A binder for the ferritin/DPS domain-containing protein from Planctomycetia faced a site of mixed chemistry, where aromatic and aliphatic side chains lay among acids and bases on helices and loops. Covering such a surface displaces water from nonpolar and polar groups alike, and the problem was to find side chains that suited both. All structures and binding outcomes described here were computed, not measured.

Target sequence: MNNTIDILNRILGIHNASLVAYIKYAEPWVAHGQEEAMALVKDAIEDQERSVKMLGERILDLGGIVQPGAFPLTFTSFHDVSLDYLLNLLLVTQQDDINVIQQCVDSLEADTRDRAIAEEILGNAQAHLETFQEIVAGEAADA

Starting binder sequence: MNEKEKQLVSAAGEQMVGILNISPDLKPYREKILKLYSEGKTLDAIEIFLEALVKDPEKYGGGIDFYSLHIKQLEKSSEGTDYSKLRDILKKGQ

Structure prediction before any mutation:
């Protein structure tokens, strides 16, 4: 059970301290015509907040302590940047996060509630990456 | 505070510092909060921090929800410490 709590906390920390989560606290400059792209990013932030809440509630139900992580100090260098800059960085960072979340899912015992929770969160993260990729591709096509 | 309470307060403090370091809107509160935190007055620091968060619940709703979970666990684990003031602050943002 302690191993499960550690795995769920790792997924929680990835989401809670992700670059996607950072954007809510330090919104980038959004160019004219990018309002819909920013709205899609905000939808992904809301999905991540729901995932953090679900993980937090489950960790507490298991008798664990929620471990939120901390934003990397390097994120402070992203103040006053454009949405385009952050989106291109998100393609890399989101894929890296997905890879770690996949490892977490694989470490959870098959056919358990906790693995099912982690699998749903992994699926959401993959869908968010696809959204970011489509935004970036659509902006390149409009050039 | 027992060991579980100390761990929960420490985790809440670490998240607070992370958000303070990255949020431009919280810059006016940063020095006071971090001074209290550095003095080991973590709950006093968290109180001021939560008052700042609940002023903009649209922006900080995820953080407000997170701290609500933390305070619930602190209250459940408490052997005498009163967390009701922190809980009441968070309700302003819900």
């Amino acid at each position: 059970m302690n191993n499960t709590i550690d795995i769920l906390n790792r997924i929680l920390g990835i989401h809670n301290a992700s670059l996607v989560a950072y954007i809510k606290y330090a919104e980038p400059w959004v160019a004219h015509g990018q309002e819909e792209a920013m709205a899609l990013v905000k939808d992904a932030i809301e999905d991540q907040e729901r995932s953090v809440k679900m993980l937090g509630e489950r960790i507490l139900d298991l008798g664990g302590i929620v471990q939120p992580g901390a934003f990397p100090l390097t994120f402070t260098s992203f103040h006053d940047v454009s949405l385009d800059y952050l989106l291109n960085l998100l393609l890399v960072t989101q894929q890296d996060d997905i890879n770690v979340i996949q490892q977490c899912v694989d470490s959870l015992e098959a056919d358990t509630r906790d693995r099912a929770i982690a699998e749903e969160i992994l699926g959401n993260a993959q869908a968010h990456l696809e959204t970011f990729q489509e935004i970036v591709a659509g902006e390149a096509a409009d050039a | 505070m027992n060991e579980k309470e100390k761990q929960l307060v420490s985790a809440a403090g670490e998240q607070m510092v992370g958000i303070l370091n990255i949020s431009p809107d919280l810059k006016p509160y940063r020095e006071k909060i971090l001074k209290l935190y550095s003095e080991g007055k973590t709950l006093d620091a968290i109180e001021i921090f939560l008052e700042a968060l609940v002023k903009d619940p649209e922006k900080y709703g995820g953080g407000i929800d997170f701290y609500s979970l933390h305070i619930k666990q602190l209250e459940k684990s408490s052997e005498g410490t009163d967390y009701s003031k922190l809980r009441d602050i968070l309700k302003k943002g819900q």

The binder, a 94-residue miniprotein, met the target mainly through helices 1 and 4. Each variant carried substitutions in the template, meaning the best binder design up to that point, and replaced it only if predicted to bind better.

## Positions 61 and 63

The first variant changed G to D at position 61 and G to Q at position 63, both in helix 4. G61 had no lasting target contact, and G63 only grazed target Y25. Benchmarked against the starting design, the variant ranked higher for predicted binding and became the template.

D61 formed a salt bridge with target K24, despite lying near the like charge of target E49. Q63 lay against target Y25 and hydrogen-bonded to it, while binder I19 reached target F71. Both side chains plausibly supplied interactions that glycine could not, although their contributions were not separated.

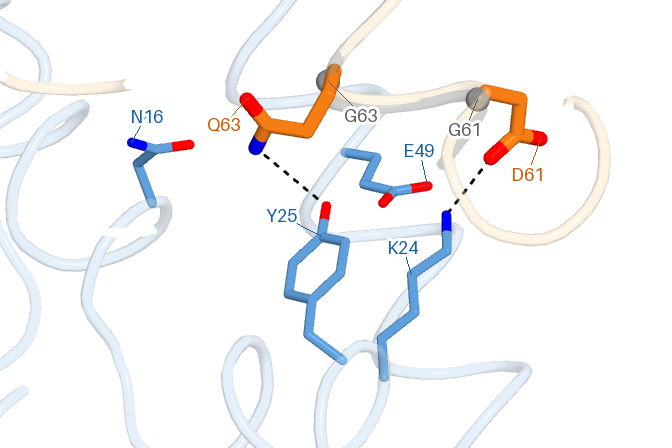
G to D at position 61 and G to Q at position 63, with old residues in gray, new side chains in orange, and target N16, K24, Y25 and E49 in blue. Dashes in these pictures mark polar contacts in a single prediction; the text follows the consensus of the predictions, so the two can differ.

## Positions 58 and 65

In helix 4, E to G at position 58 was paired with D to R at position 65. The acids had lightly touched target K24 and K53, respectively. The pair was computed to bind far more weakly than the template.

No reliable bound arrangement emerged, so contacts could not explain the loss. Removing negative charge near target lysines may have hurt, as may placing a flexible glycine in a helix.

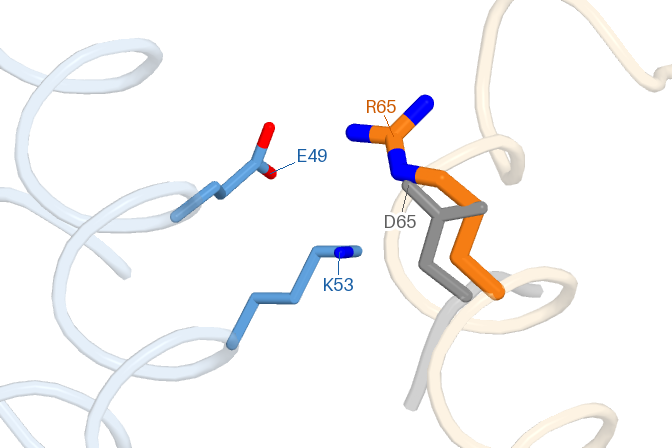
D to R at position 65, with target E49 and K53.

## Positions 4 and 59

This variant combined K to Q at position 4, in helix 1, with K to W at position 59, in helix 4. K4 had rested on target I65, while K59 had lain against target Y25 and made backbone-mediated hydrogen bonds with target K24 and Y25. The predicted call was far worse.

The binder could not be placed on the target with confidence. A bulky indole might have crowded target Y25, but neither substitution was tested alone.

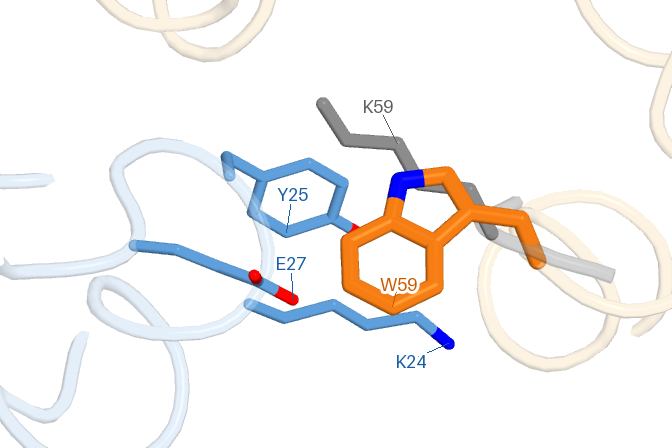
K to W at position 59, with target K24, Y25 and E27.

## Position 22

I to L at position 22 altered a helix 1 residue nestled against target Y22, Y25 and F71. Set against the template, the variant ranked lower for predicted binding.

Of those aromatic partners, leucine kept only Y22. Since the isomers have similar size and hydrophobicity, shape was the likely cause: isoleucine branches nearer the backbone, which apparently suited this cluster of rings.

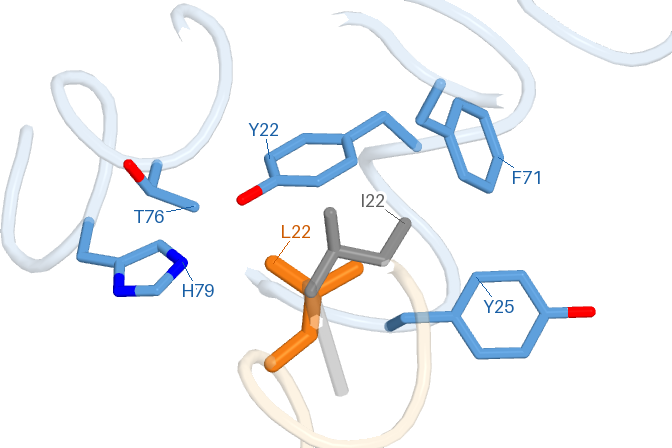
I to L at position 22, with target Y22, Y25, F71, T76 and H79.

## Positions 8 and 67

L to V at position 8, in helix 1, accompanied Y to F at position 67, in helix 4. L8 had contacted target I65, whereas Y67 had no persistent target partner. Computed binding was much tighter, and both substitutions entered the template.

V8 still met target I65 and F67 still had no steady target contact, leaving the gain unexplained. A better fit of the smaller valine, or better packing within the binder without the tyrosine hydroxyl, remained conjecture.

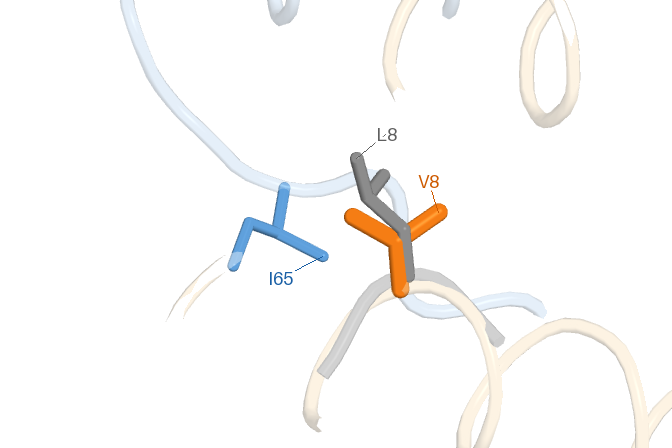
L to V at position 8, with target I65.

## Positions 59 and 61

Helix 4 received K to G at position 59 and D to Q at position 61. K59 had hydrogen-bonded with target K24 and Y25 and leaned on the latter, and D61 had formed the salt bridge to target K24. The prediction came out far worse.

Both new residues merely brushed target K24, and binder P24 left target A26, although binder L69 gained target E57. Loss of the ion pair and of the lysine's interactions could each have contributed.

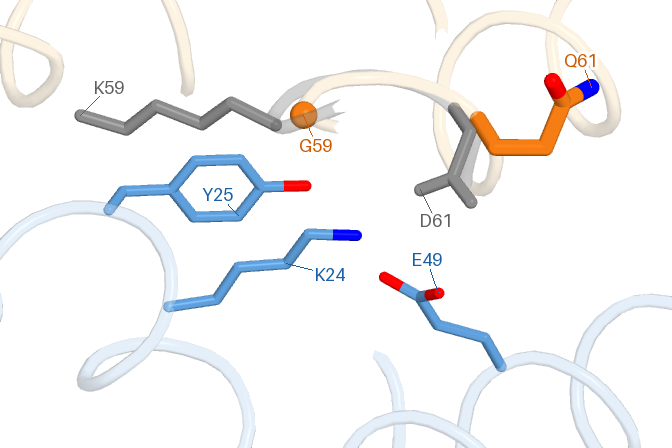
K to G at position 59 and D to Q at position 61, with target K24, Y25 and E49.

## Glutamate at position 69

L to E at position 69 replaced a helix 4 leucine that lay over target G56 and L60. Relative to the template, the variant ranked far lower for predicted binding.

Glutamate scarcely reached target L60, and a new backbone hydrogen bond from binder I22 to target H79 did not compensate. Lacking a side chain, target G56 probably left a shallow hollow beside L60 that suited a hydrocarbon. A carboxylate would be costly to dehydrate there, especially near target E57.

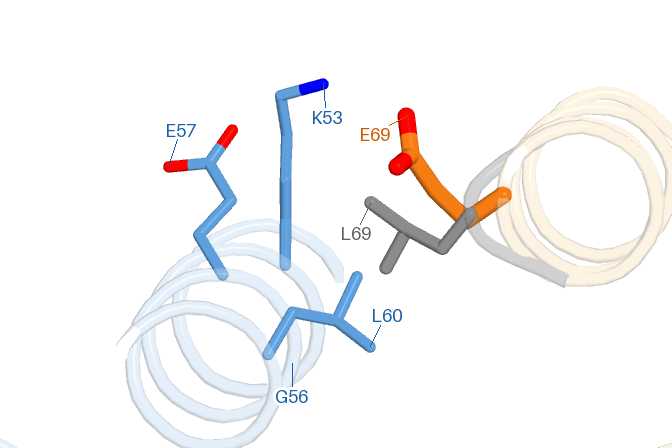
L to E at position 69, with target K53, G56, E57 and L60.

## Positions 4 and 62

K to H at position 4 was combined with G to R at position 62, in helix 4. K4 had sat against target I65, and G62 had just touched target K24 and E49. Modelled binding was much weaker.

H4 retained target I65. R62 formed a salt bridge with target E49 and hydrogen bonds to target Q48 and the backbone of target H15. Meanwhile, binder Q15, I19 and P24 lost their respective interactions with target N16, Y25 and A26. Accommodating arginine may have shifted the binder, buying local polar contacts at the expense of the wider fit, though histidine could have shared the blame.

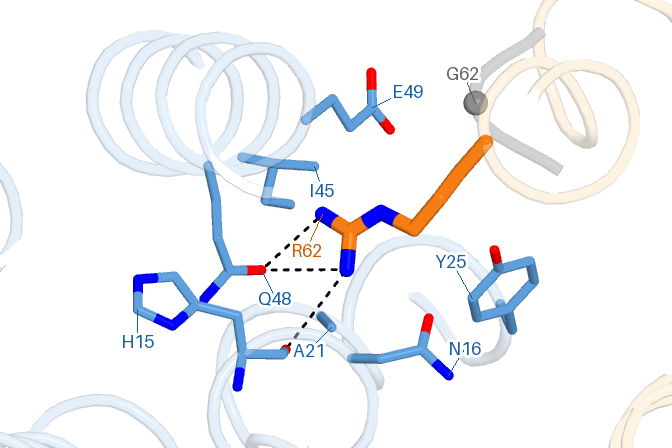
G to R at position 62, with target H15, N16, A21, Y25, I45, Q48 and E49.

## Positions 24 and 73

P to I at position 24, in helix 2, came with Q to M at position 73, in helix 4. P24 had contacted target A26, while Q73 had touched target L60 and I65 and hydrogen-bonded to the backbone of target G64. The computed verdict was far worse.

I24 only skimmed target Y25, M73 kept just target L60, and binder K59 lost its hydrogen bond to target Y25. Methionine cannot donate a hydrogen bond as an amide does, and isoleucine lacks proline's backbone restraint. Either difference might have mattered.

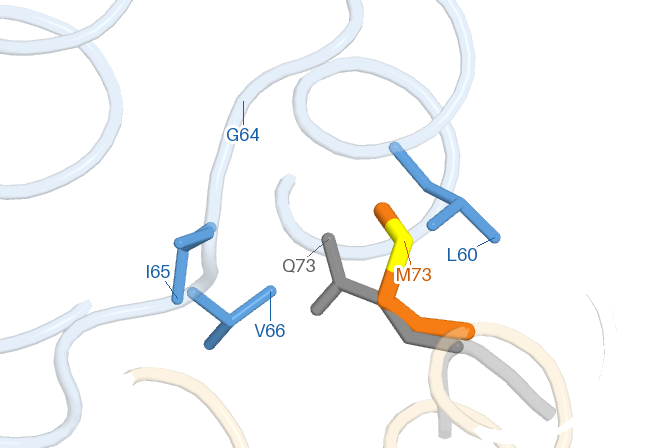
Q to M at position 73, with target L60, G64, I65 and V66.

## Position 11

A to I at position 11 enlarged a helix 1 residue that had barely reached target loop residues V66, Q67 and P68. Compared with the template, the variant ranked higher for predicted binding and was carried forward.

I11 settled against target P68. Covering the nonpolar proline ring apparently outweighed the loss of binder Q15's hydrogen bond to target N16 and binder H70's contact with target V66.

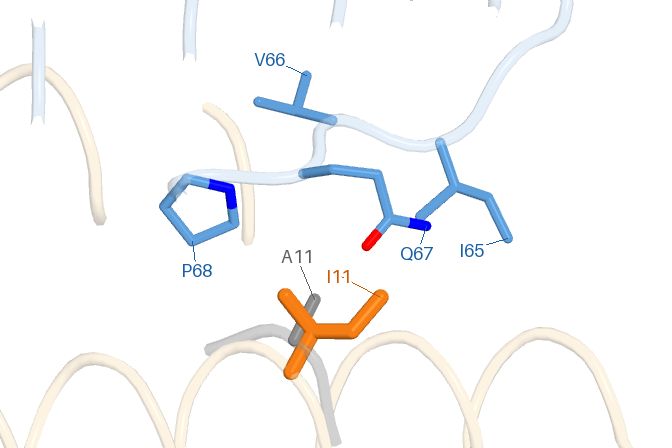
A to I at position 11, with target I65, V66, Q67 and P68.

## Positions 11 and 61

I to A at position 11 was paired with D to E at position 61. The old residues had engaged target P68 and K24, respectively. Computation gave much weaker binding.

Alanine hardly touched the target loop, and E61 held no stable target contact despite keeping the charge. The preceding variant implicated alanine in at least part of the loss. The vanished salt bridge suggested that the length of the acid mattered too.

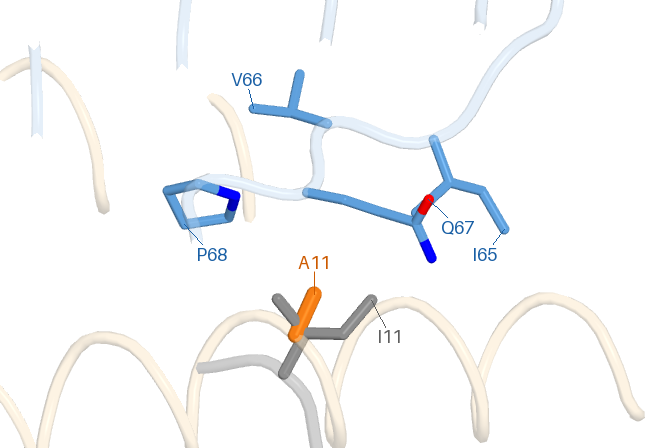
I to A at position 11, with target I65, V66, Q67 and P68.

## Positions 7 and 61

Q to F at position 7, in helix 1, accompanied D to H at position 61. Q7 had rested on target I65, and D61 had paired with target K24. The predicted call was worse.

F7 stayed on target I65, while H61 hydrogen-bonded to target K24, E46 and E49. These bonds may have been a poor exchange for an ion pair, although a penalty from phenylalanine could not be excluded.

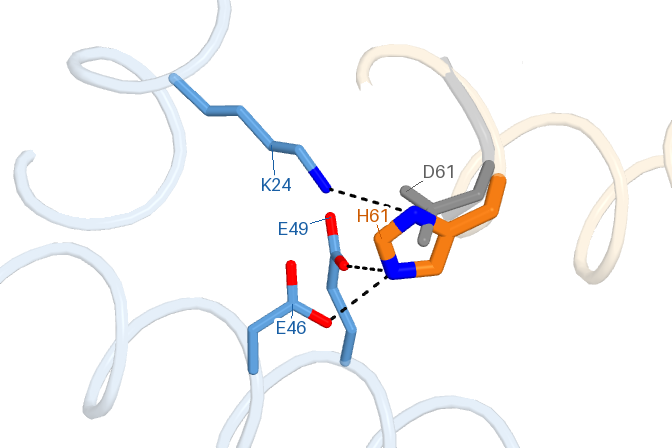
D to H at position 61, with target K24, E46 and E49.

## Position 23

S to W at position 23 changed a loop residue in glancing contact with target Y25. Benchmarked against the template, the variant ranked about equally for predicted binding and was not retained.

Tryptophan lay against target Y25, but binder K59 and Y60 ceased to do so. It seemed to trade one way of covering the tyrosine for another.

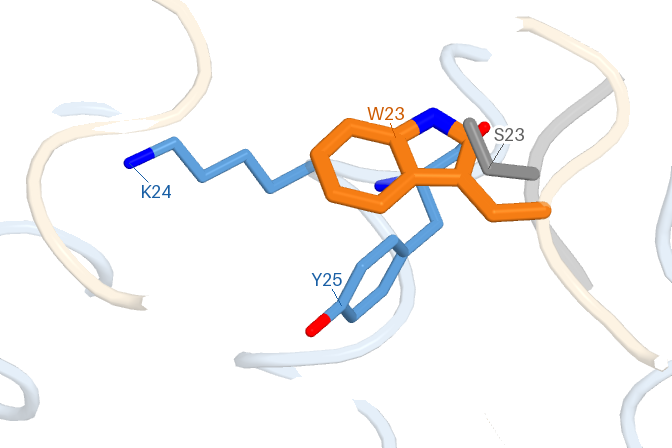
S to W at position 23, with target K24 and Y25.

## Positions 19 and 59

I to V at position 19, in helix 1, and K to G at position 59 trimmed residues that had both contacted target Y25. Computed binding was essentially unaltered, and the template stood.

V19 had no regular target contact, and G59 only grazed target K24 and Y25. Both original side chains thus appeared dispensable here. This pointed toward position 61 in the earlier variant that combined G59 with Q61, though K59 had made hydrogen bonds in that older template.

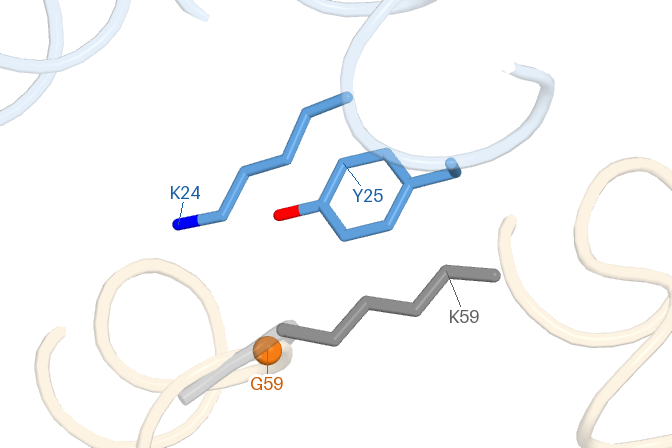
K to G at position 59, with target K24 and Y25.

## Positions 55 and 76

K to E at position 55, in helix 3, was joined by K to R at position 76, in helix 4. Neither lysine had touched the target consistently. The prediction was better, and both substitutions were kept.

E55 made no lasting target contact, R76 lightly touched target L60 and D61, and binder K72 came to rest on target L60. Arginine may have been drawn toward the target's aspartate, but such modest changes explained the gain only tentatively.

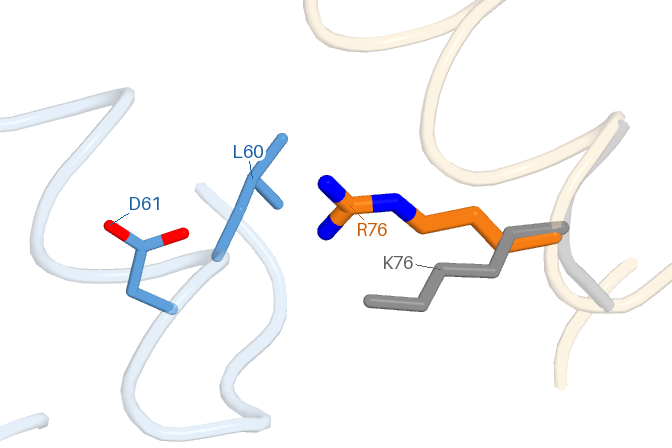
K to R at position 76, with target L60 and D61.

## Arginine at position 69

L to R at position 69 replaced the leucine that now covered target G56, E57 and L60. The variant was computed to bind much more weakly.

Arginine formed a salt bridge with target E57 and kept target L60, but left target G56. Binder I11 and K72 also lost their hold on target P68 and L60, respectively. With either charge disfavored, this position probably needed a compact nonpolar fit that an ion pair could not replace.

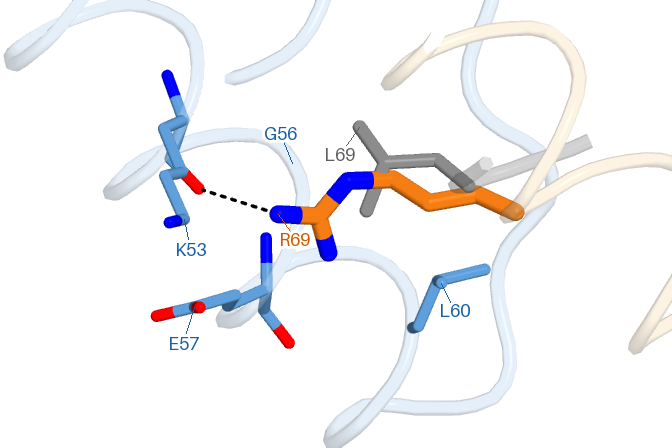
L to R at position 69, with target K53, G56, E57 and L60.

## Positions 11 and 63

I to A at position 11 was combined with Q to L at position 63. I11 had covered target P68, and Q63 had both contacted and hydrogen-bonded to target Y25. The modelled verdict was worse.

Alanine again barely reached the target loop, although binder H70 now met target P68. L63 stayed against target Y25 without the hydrogen bond. Alanine alone could have accounted for the decline, so the worth of that bond remained uncertain.

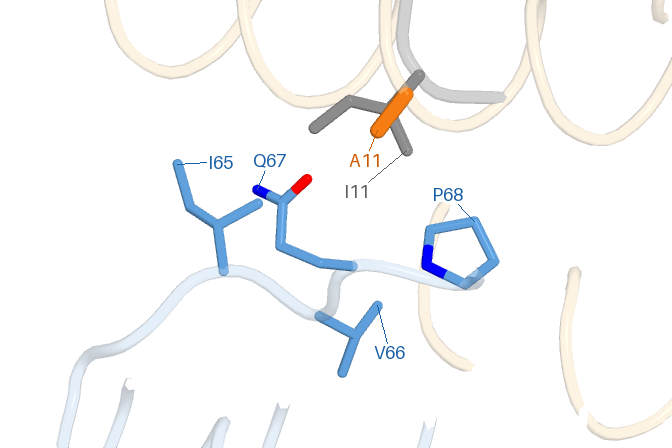
I to A at position 11, with target I65, V66, Q67 and P68.

## Position 59

K to I at position 59 exchanged the lysine lying against target Y25 for a branched hydrocarbon. Against the template, the variant ranked about equally for predicted binding and was not adopted.

I59 made a backbone hydrogen bond to target K24, while neither it nor binder I19 lay against target Y25. As with glycine, the result suggested that this template did not depend on the lysine side chain.

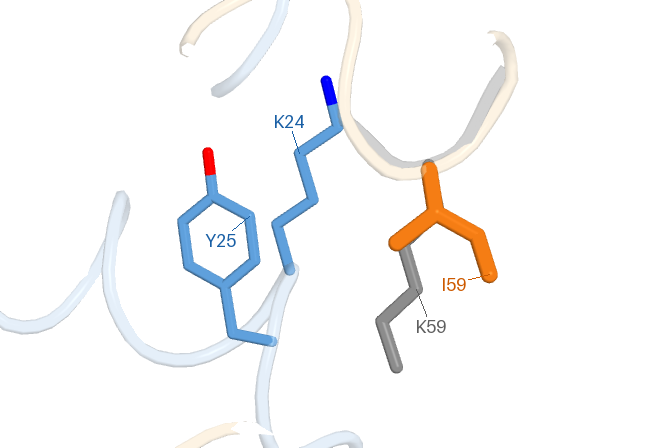
K to I at position 59, with target K24 and Y25.

## The resulting design

The best design carried V8, I11, E55, D61, Q63, F67 and R76, and was predicted to bind far better than the start, with a confidently modelled interface.

Final binder sequence: MNEKEKQVVSIAGEQMVGILNISPDLKPYREKILKLYSEGKTLDAIEIFLEALVEDPEKYDGQIDFFSLHIKQLERSSEGTDYSKLRDILKKGQ

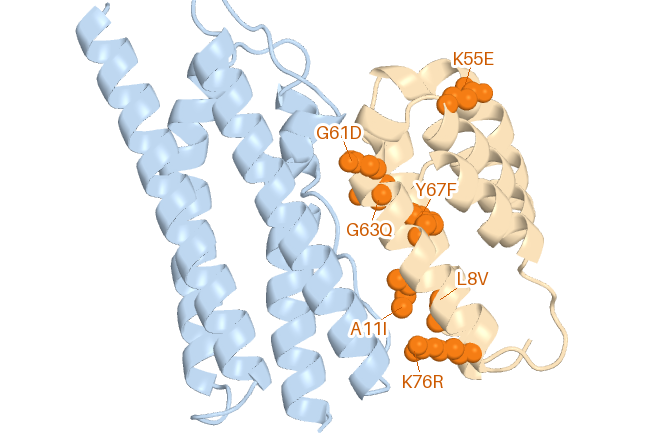
The whole final complex, with the target in pale blue, the binder in pale orange, and side chains that differ from the start as orange spheres.

## What the site favored

The predictions favored closely fitted nonpolar side chains, most clearly isoleucine at binder position 22 against target Y22, Y25 and F71, isoleucine at 11 over target P68, and leucine at 69 across target G56 and L60. Binder F66, never varied, spanned target L12, N16, V52, V66 and P68. Binder V8, on target I65, was favored together with F67, as was binder E55 together with R76.

On the evidence of paired substitutions, the preferred polar residues were aspartate at binder position 61 for target K24, glutamine at 63 for target Y25, and glutamine at 73 beside target L60. Binder positions 19, 23 and 59 tolerated some change.

The predictions argued against charge at position 69, leucine at 22 and alanine at 11. Less certainly, they disfavored arginine at 62, tryptophan at 59, and loss of the proline at 24 or the acids at 58 and 65. Added salt bridges and hydrogen bonds brought no predicted benefit in variants that gave up established nonpolar packing.